# Mutating a nanobody against the S4 domain-containing protein YaaA

Target, YaaA from a Caldilineaceae bacterium: MEEYIKLDQFLKLARVVQTGGEAKFLIQSGEVTVNGVEETRRGRKLYHGDLVMIEGEEMLVMMHDVDEEDFDEQDTAEEDEVEQ

Starting nanobody, with each chain numbered sequentially: QVQLQESGGGLVQAGGSLRLSCAASGRTSSIAVVGWFRQAPGKEREFVATVDLSGGETVYADFVKGRFTLSRDNAKNMVYLQMNSLKPEDTAVYYCGASDGSILSARKSFYDYWGQGTQVTVSS

Here is the predicted structure of the unmutated complex.
């Protein structure tokens, strides 16, 4: 099974935002790209080697010890992004 | 607590080379990445390059690709920035920053520990 982190969780971990609401707003505004493509889904799965960019600043995803705890349980357990 | 100290800066003619060093001390086992940033007078601190201490993966800013090489020596708690083909626009104070987060980030806000900086001056 491939390890992943969701985009909104990644932005919090990367200290781009402080809260999930801030992450949601930023992602949905279209200012974030993943591997060069605009991404507006906060639940986008990111894998090792994926490149996230915002404001021209690159952040390479690295799947070292970023497992479960980095998952916020109130986030979705599903793949779509209807989590609440 | 982690302390970082840069060294190796100086005056060099355009086209020349310098090697910067970043020495880490203190609770260094928690550091996952070390990055280099630079700041010219009147400008914001800008990303140069960053390296993952575990696997050695690197990310470079577009303007420095091909000229600068990041390397690490984990046994000595050192990170090196080899700068070749230097240009006057590379003149800046160079800072190393460190984070315990395992992301190769170009964003300065990701780095919690910083050194005092080392001046690099490239004359034309």
């Amino acid at each position: 099974m491939e390890e992943y982190i969701k985009l909104d969780q990644f932005l919090k971990l990367a200290r781009v935002v402080q809260t999930g609401g801030e992450a949601k707003f930023l992602i949905q505004s279209g200012e974030v790209t993943v591997n060069g493509v605009e991404e507006t889904r906060r639940g986008r799965k990111l894998y090792h080697g994926d490149l996230v960019m915002i404001e021209g600043e690159e952040m390479l995803v690295m799947m070292h010890d970023v497992d479960e705890e980095d998952f916020d349980e109130q986030d979705t357990a599903e793949e779509d992004e209807v989590e609440q | 607590q982690v302390q970082l100290q840069e060294s190796g800066g100086g005056l060099v003619q355009a086209g020349g080379s310098l090697r910067l060093s970043c020495a880490a001390s203190g609770r260094t086992s928690s550091i996952a990445v070390v990055g280099w940033f630079r700041q010219a007078p009147g400008k914001e601190r800008e990303f140069v390059a960053t390296v993952d201490l575990s696997g050695g993966e690197t990310v470079y800013a577009d303007f420095v690709k091909g000229r600068f090489t990041l390397s690490r020596d984990n046994a000595k708690n050192m990170v090196y920035l080899q700068m070749n083909s230097l240009k006057p626009e590379d003149t800046a104070v160079y800072y190393c920053g460190a984070s315990d987060g395992s992301i190769l980030s170009a964003r300065k806000s990701f780095y919690d520990y910083w050194g005092q900086g080392t001046q690099v001056t490239v004359s034309s």

All structures and binding effects here are predicted; no binder was made or tested.

## Trial 1: Phe110 to Asp

With this mutation, predicted binding suffers badly. In the binder's CDR3, Phe110 rests against target Ala14 and Arg15. Aspartate might pair with the arginine, but the variant cannot be placed reliably, suggesting that nonpolar contact matters more here.

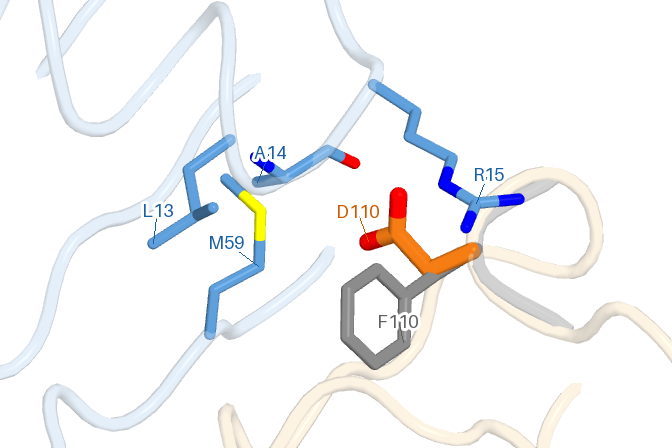
Phe110 to Asp, overlaid on the earlier pose near target Ala14 and Arg15, with the old side chain gray, the new orange and the target blue. Only one of the repeated predictions is pictured each time, with dashes for its possible hydrogen bonds; the discussion ignores those that don't recur across predictions.

## Trial 2: Ser105 to Gly, Ala106 to Phe, Arg107 to Phe

This variant is expected to fall far short of the running best, still the starting design. In CDR3, Ser105 only grazes the target, Ala106 forms a backbone hydrogen bond with target Glu58, and Arg107 makes salt bridges with target Glu55 and Glu57. No dependable pose survives, and no single mutation can be blamed.

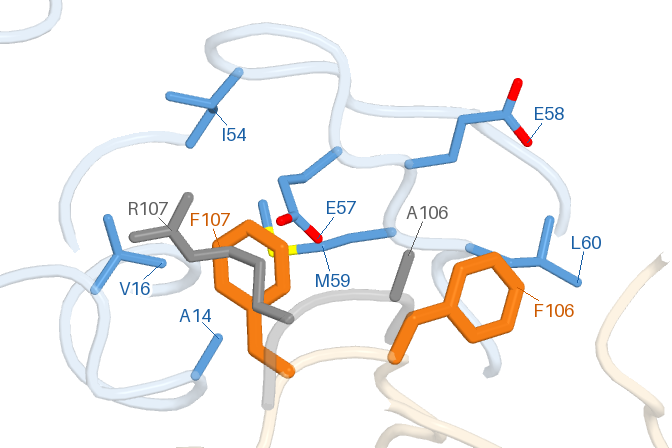
Ala106 to Phe and Arg107 to Phe, with target Glu57, Glu58 and Met59.

## Trial 3: Ser105 to Asn, Arg107 to Val, Phe110 to Tyr

Computationally, this binder compares very unfavorably with the running best. Its placement is uncertain, but valine cannot form salt bridges and may be too short to cover target Val16 and Met59 as Arg107 does.

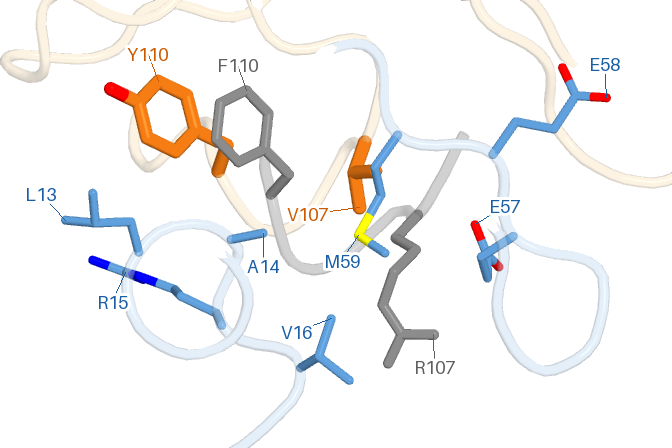
Arg107 to Val and Phe110 to Tyr, with target Ala14, Val16 and Met59.

## Trial 4: Ala106 to Asn

Predicted binding is severely impaired, and no clear pose emerges. Ala106 lies against the target strand at Glu57 and Glu58. Asparagine tends to disfavor extended backbones, so it may disturb the pairing there.

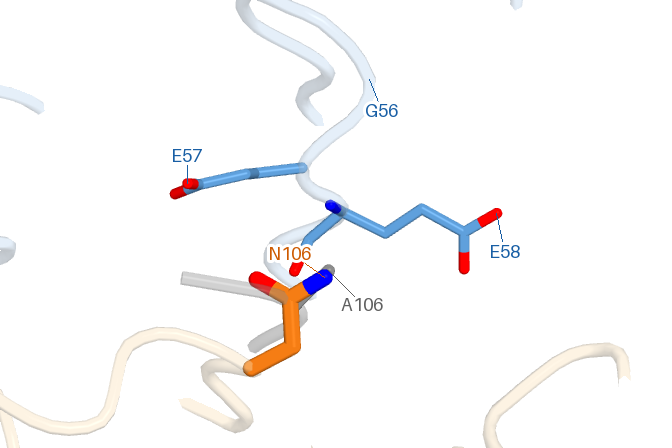
Ala106 to Asn, with target Glu57 and Glu58.

## Trial 5: Ile103 to Val

Engagement will likely be preserved, at about the same level. Valine keeps this CDR3 position's contacts with target Phe10, Leu13 and Ala14 and adds Met59, while binder Ser102 gains a hydrogen bond to target His64. The hydrophobic patch apparently accepts either branched residue, and isoleucine stays.

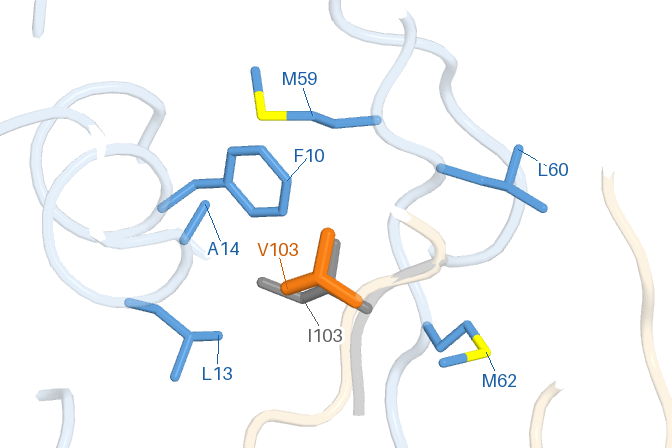
Ile103 to Val, with target Phe10, Leu13, Ala14 and Met59.

## Trial 6: Ser54 to Ile

Predicted binding improves. In CDR2, serine merely brushes target His64, whereas isoleucine packs against it, and binder Asp52 gains a hydrogen bond to the same histidine. The larger nonpolar surface may steady the ring. This becomes the running best.

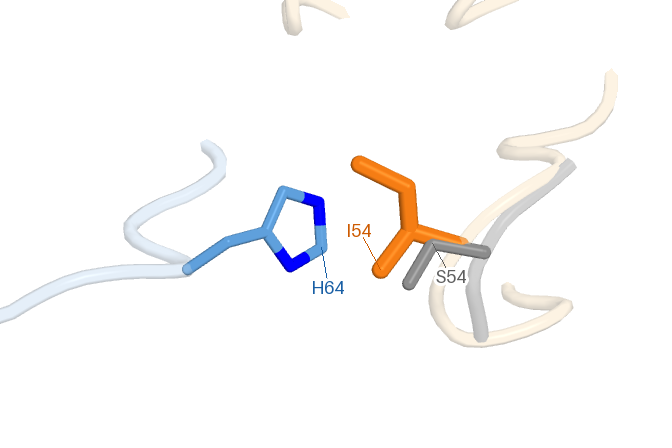
Ser54 to Ile, with target His64.

## Trial 7: Arg107 to Tyr

With this mutation, the binder is expected to underperform the running best by a wide margin. Arg107 lies across target Val16 and Met59 and pairs with target Glu57. The variant has no reliable pose, perhaps because this version of the loop depends on that salt bridge.

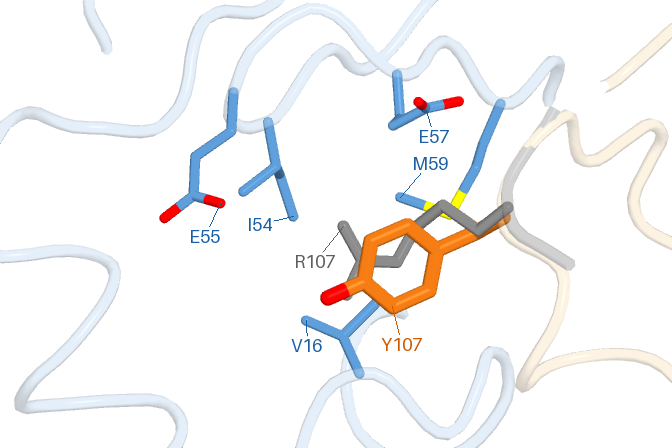
Arg107 to Tyr, with target Val16, Glu57 and Met59.

## Trial 8: Leu104 to Ile

In the computation, this binder fares far worse than the running best. In CDR3, Leu104 packs against target Leu60 and Met62 and hydrogen-bonds to Leu60, backbone to backbone. Merely moving the side chain's branch leaves the pose unresolved, suggesting a strict shape requirement.

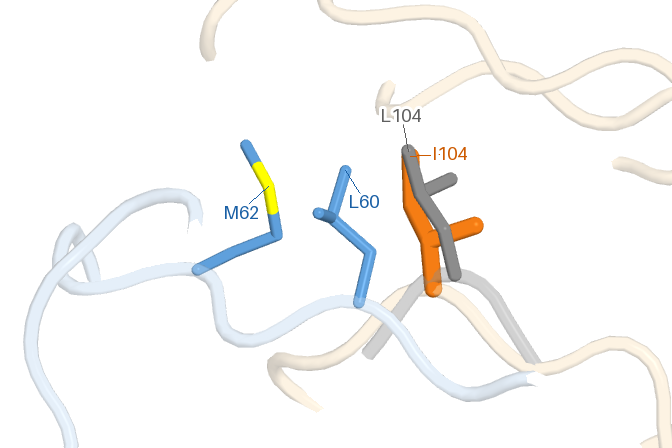
Leu104 to Ile, with target Leu60 and Met62.

## Trial 9: Glu57 to Tyr, Ser105 to Tyr, Arg107 to Met

Modelled binding is greatly impaired, without a trustworthy pose. The binder's Glu57, in CDR2, normally leans on target Met62. Methionine at 107 keeps a long side chain but loses the charge, although either new tyrosine could also be responsible.

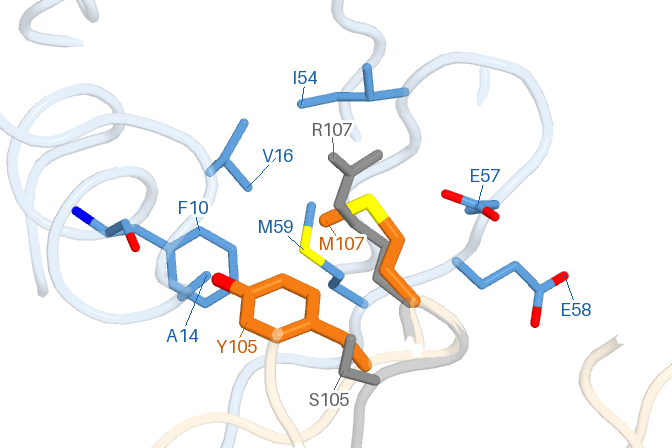
Ser105 to Tyr and Arg107 to Met, overlaid on the earlier pose near target Val16, Glu58 and Met59.

## Trial 10: Arg107 to Glu

Engagement will likely be much weaker. The variant cannot be positioned reliably, plausibly because a negative charge beside target Glu55 and Glu57 turns attraction into repulsion.

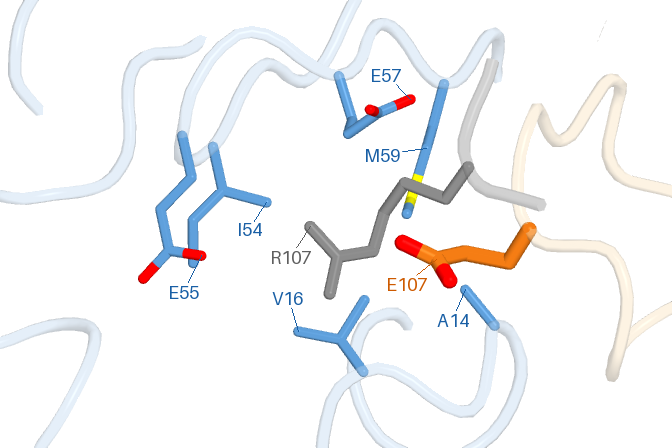
Arg107 to Glu, with target Glu55 and Glu57.

## Trial 11: Glu57 to Leu, Ala106 to Ser, Asp112 to Trp

Predicted binding suffers heavily, and the pose is undetermined. Tryptophan removes the salt bridge from Asp112 in CDR3 to target Arg15. That is one possible cause, but the contacts with target Met62 and Glu58 may also be disturbed.

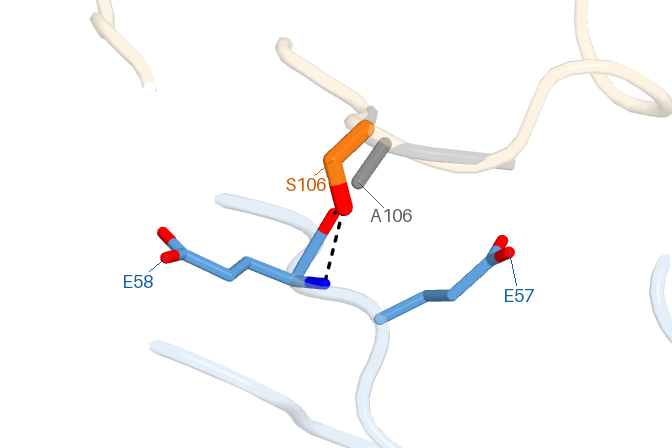
Ala106 to Ser, with target Glu57 and Glu58.

## Trial 12: Asp52 to Thr, Ser99 to Ala, Arg107 to Ile

This binder is expected to trail the running best badly. Each replaced residue makes a polar contact with the target: Asp52 with His64, Ser99 (CDR3) with Arg15, and Arg107 with Glu57. Without a credible pose, their contributions cannot be separated.

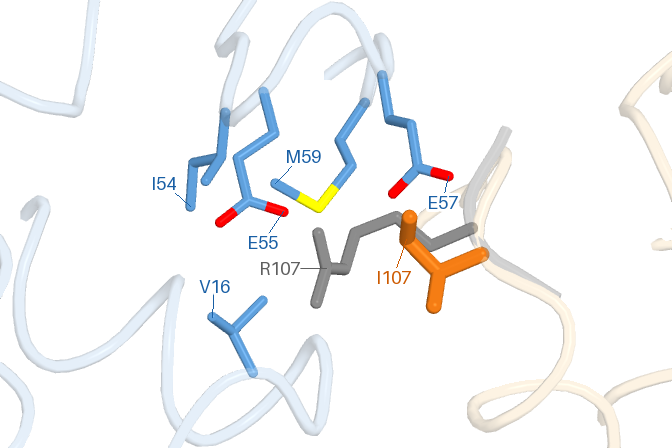
Arg107 to Ile, overlaid on the earlier pose near target Val16, Glu57 and Met59.

## Trial 13: Val59 to Ser, Ile103 to Leu, Leu104 to Gly

Computationally, the variant compares very poorly and finds no settled pose. Val59, in CDR2, and Leu104 both cover target Leu60, so shrinking them probably exposes it. Leucine at 103 may also fit the helical patch differently.

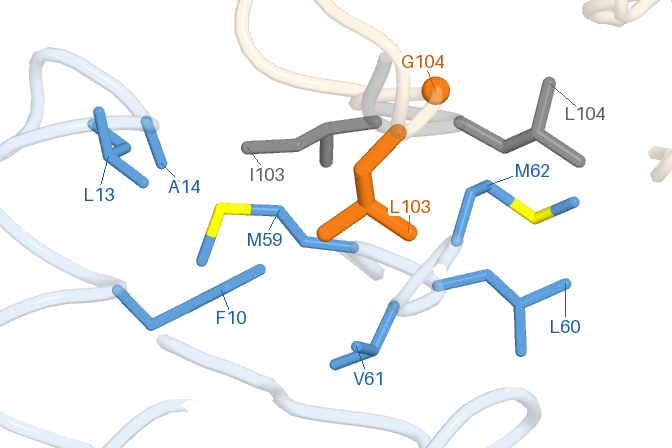
Ile103 to Leu and Leu104 to Gly, overlaid on the earlier pose near target Phe10, Leu60 and Met62.

## Trial 14: Leu104 to Phe, Arg107 to Ala, Asp112 to Ser

Predicted binding is sharply impaired, and the placement is unclear. The binder gives up its salt bridges to target Glu57 and Arg15, while phenylalanine may crowd target Leu60 and Met62.

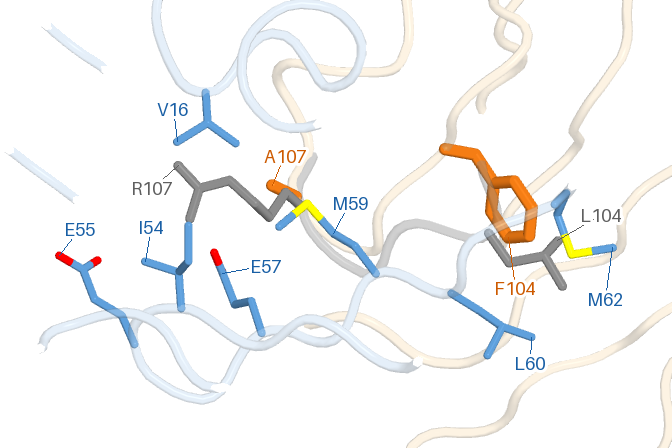
Leu104 to Phe and Arg107 to Ala, overlaid on the earlier pose near target Glu57, Leu60 and Met62.

## Trial 15: Ser105 to Lys

Engagement will likely be far poorer, with no dependable pose. Serine makes only glancing contact with target Glu58 and Met59, and lysine might seem to suit the glutamate, so the contacts do not explain this result.

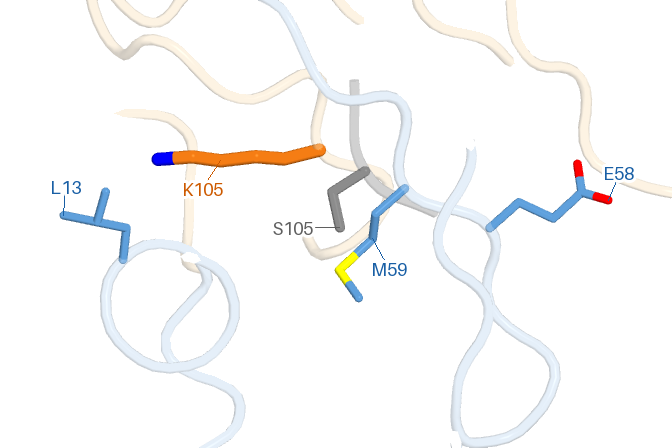
Ser105 to Lys, with target Glu58 and Met59.

## Trial 16: Ile54 to Ser, Gly101 to Val, Ala106 to Thr

Predicted binding improves, and these mutations form the new running best. Binder Ser54 still contacts target His64, and Val101 reaches target Leu13 from a CDR3 position that had no steady contact. Thr106 keeps the backbone pairing with target Glu58 and adds hydrogen bonds to target Glu57 and the Glu58 backbone. Unlike asparagine, threonine favors strands, which may help, though no mutation is isolated.

The gain comes despite the loss of Arg107's salt bridge to target Glu57, and of Asp100's salt bridge and Phe110's backbone hydrogen bond to target Arg15.

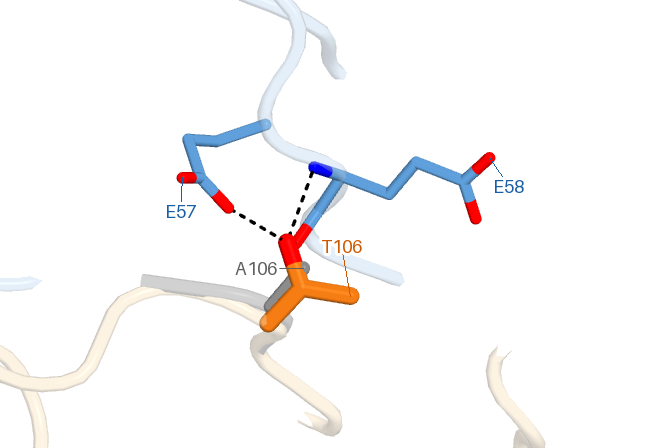
Ala106 to Thr, with target Glu57 and Glu58.

## Trial 17: Asp52 to Gln, Glu57 to Thr, Phe110 to Ile

This binder is expected to fall well below the running best. Its Thr57 and Ile110 keep contact with target Met62 and Ala14, respectively. Gln52, however, rests on Met62 without aspartate's hydrogen bond to target His64, and Ser54 also leaves His64. Releasing that histidine may explain the decline.

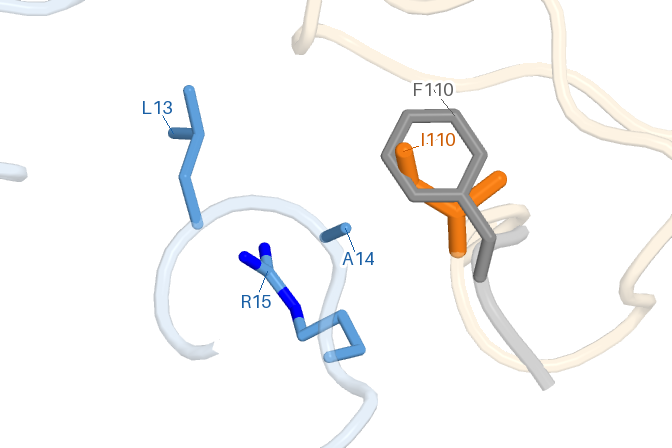
Phe110 to Ile, with target Leu13, Ala14 and Arg15.

## Trial 18: Ile103 to Gln, Leu104 to Val, Phe110 to His

Computed binding is far less favorable, and no reliable pose appears. Glutamine and histidine bring polar groups to the hydrophobic surface around target Phe10 and Ala14. Valine, like isoleucine at 104, branches next to the backbone and may fit poorly.

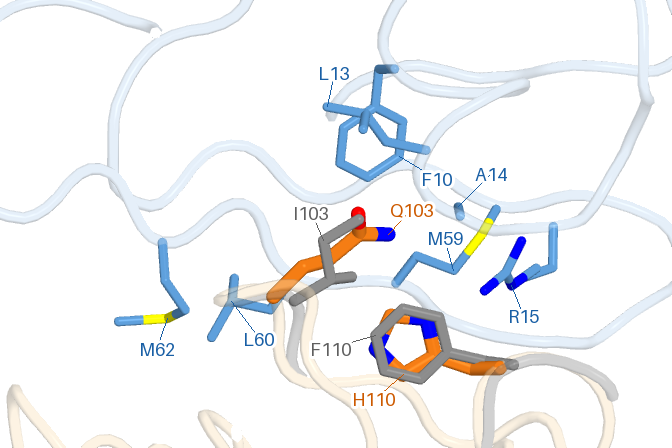
Ile103 to Gln and Phe110 to His, overlaid on the earlier pose near target Phe10, Leu13 and Ala14.

## Trial 19: Ser54 to Ile, Arg107 to Tyr, Ser109 to Gly

Predicted binding is improved, and all these mutations are kept. Binder Ile54 packs against target His64, while Gly109 in CDR3, like serine before it, only skims target Arg15. Tyr107 gives up arginine's contact with target Val16, lies against target Arg15, Glu57 and Met59, and forms a backbone hydrogen bond with that glutamate.

The same tyrosine fared badly in trial 7. Here the salt bridge is already gone, so replacing arginine may cost less, and Val101, Thr106 or Gly109 may help accommodate the ring.

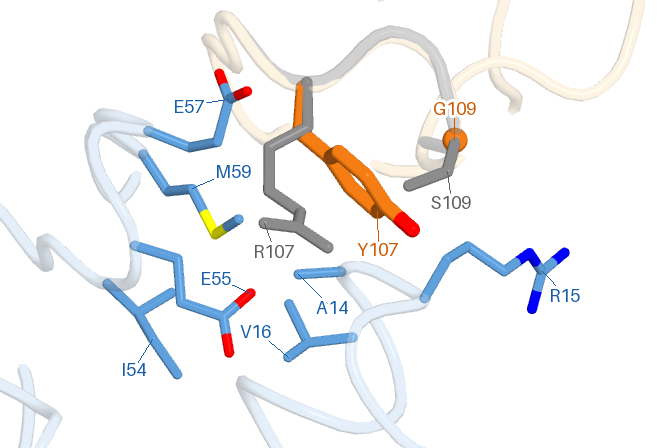
Arg107 to Tyr and Ser109 to Gly, with target Arg15, Glu57 and Met59.

## The final design and what the target favors

The best design overall comes from trial 19 and carries Ile54, Val101, Thr106, Tyr107 and Gly109. Its interface is confidently modelled, and it is predicted to bind far better than the starting nanobody.

Final sequence: QVQLQESGGGLVQAGGSLRLSCAASGRTSSIAVVGWFRQAPGKEREFVATVDLIGGETVYADFVKGRFTLSRDNAKNMVYLQMNSLKPEDTAVYYCGASDVSILSTYKGFYDYWGQGTQVTVSS

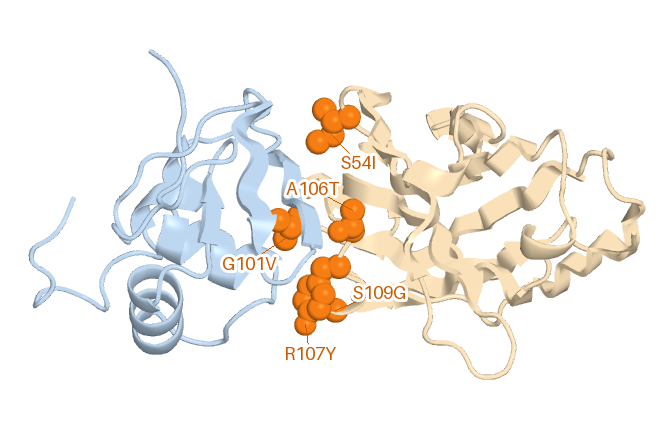
The final complex, with the target pale blue, the binder pale orange and the side chains that differ from the start as orange spheres.

The predictions favor a CDR3 that pairs with the target's backbone, joining binder Ser102 to Met62, Leu104 to Leu60 and Thr106 to Glu58. Binder position 103 suits isoleucine or valine against target Phe10, Leu13 and Ala14. Position 104 appears to need leucine, and 106 accepts alanine or hydrogen-bonding threonine. Position 107 takes a large side chain over target Met59: arginine originally, or tyrosine in the remodelled loop.

Around this core, the models favor binder Asp52 and Ile54 against target His64, Phe110 on target Ala14, and Asp112 paired with target Arg15. They disfavor negative charge at binder positions 107 and 110, isoleucine at 104, lysine at 105 and asparagine at 106.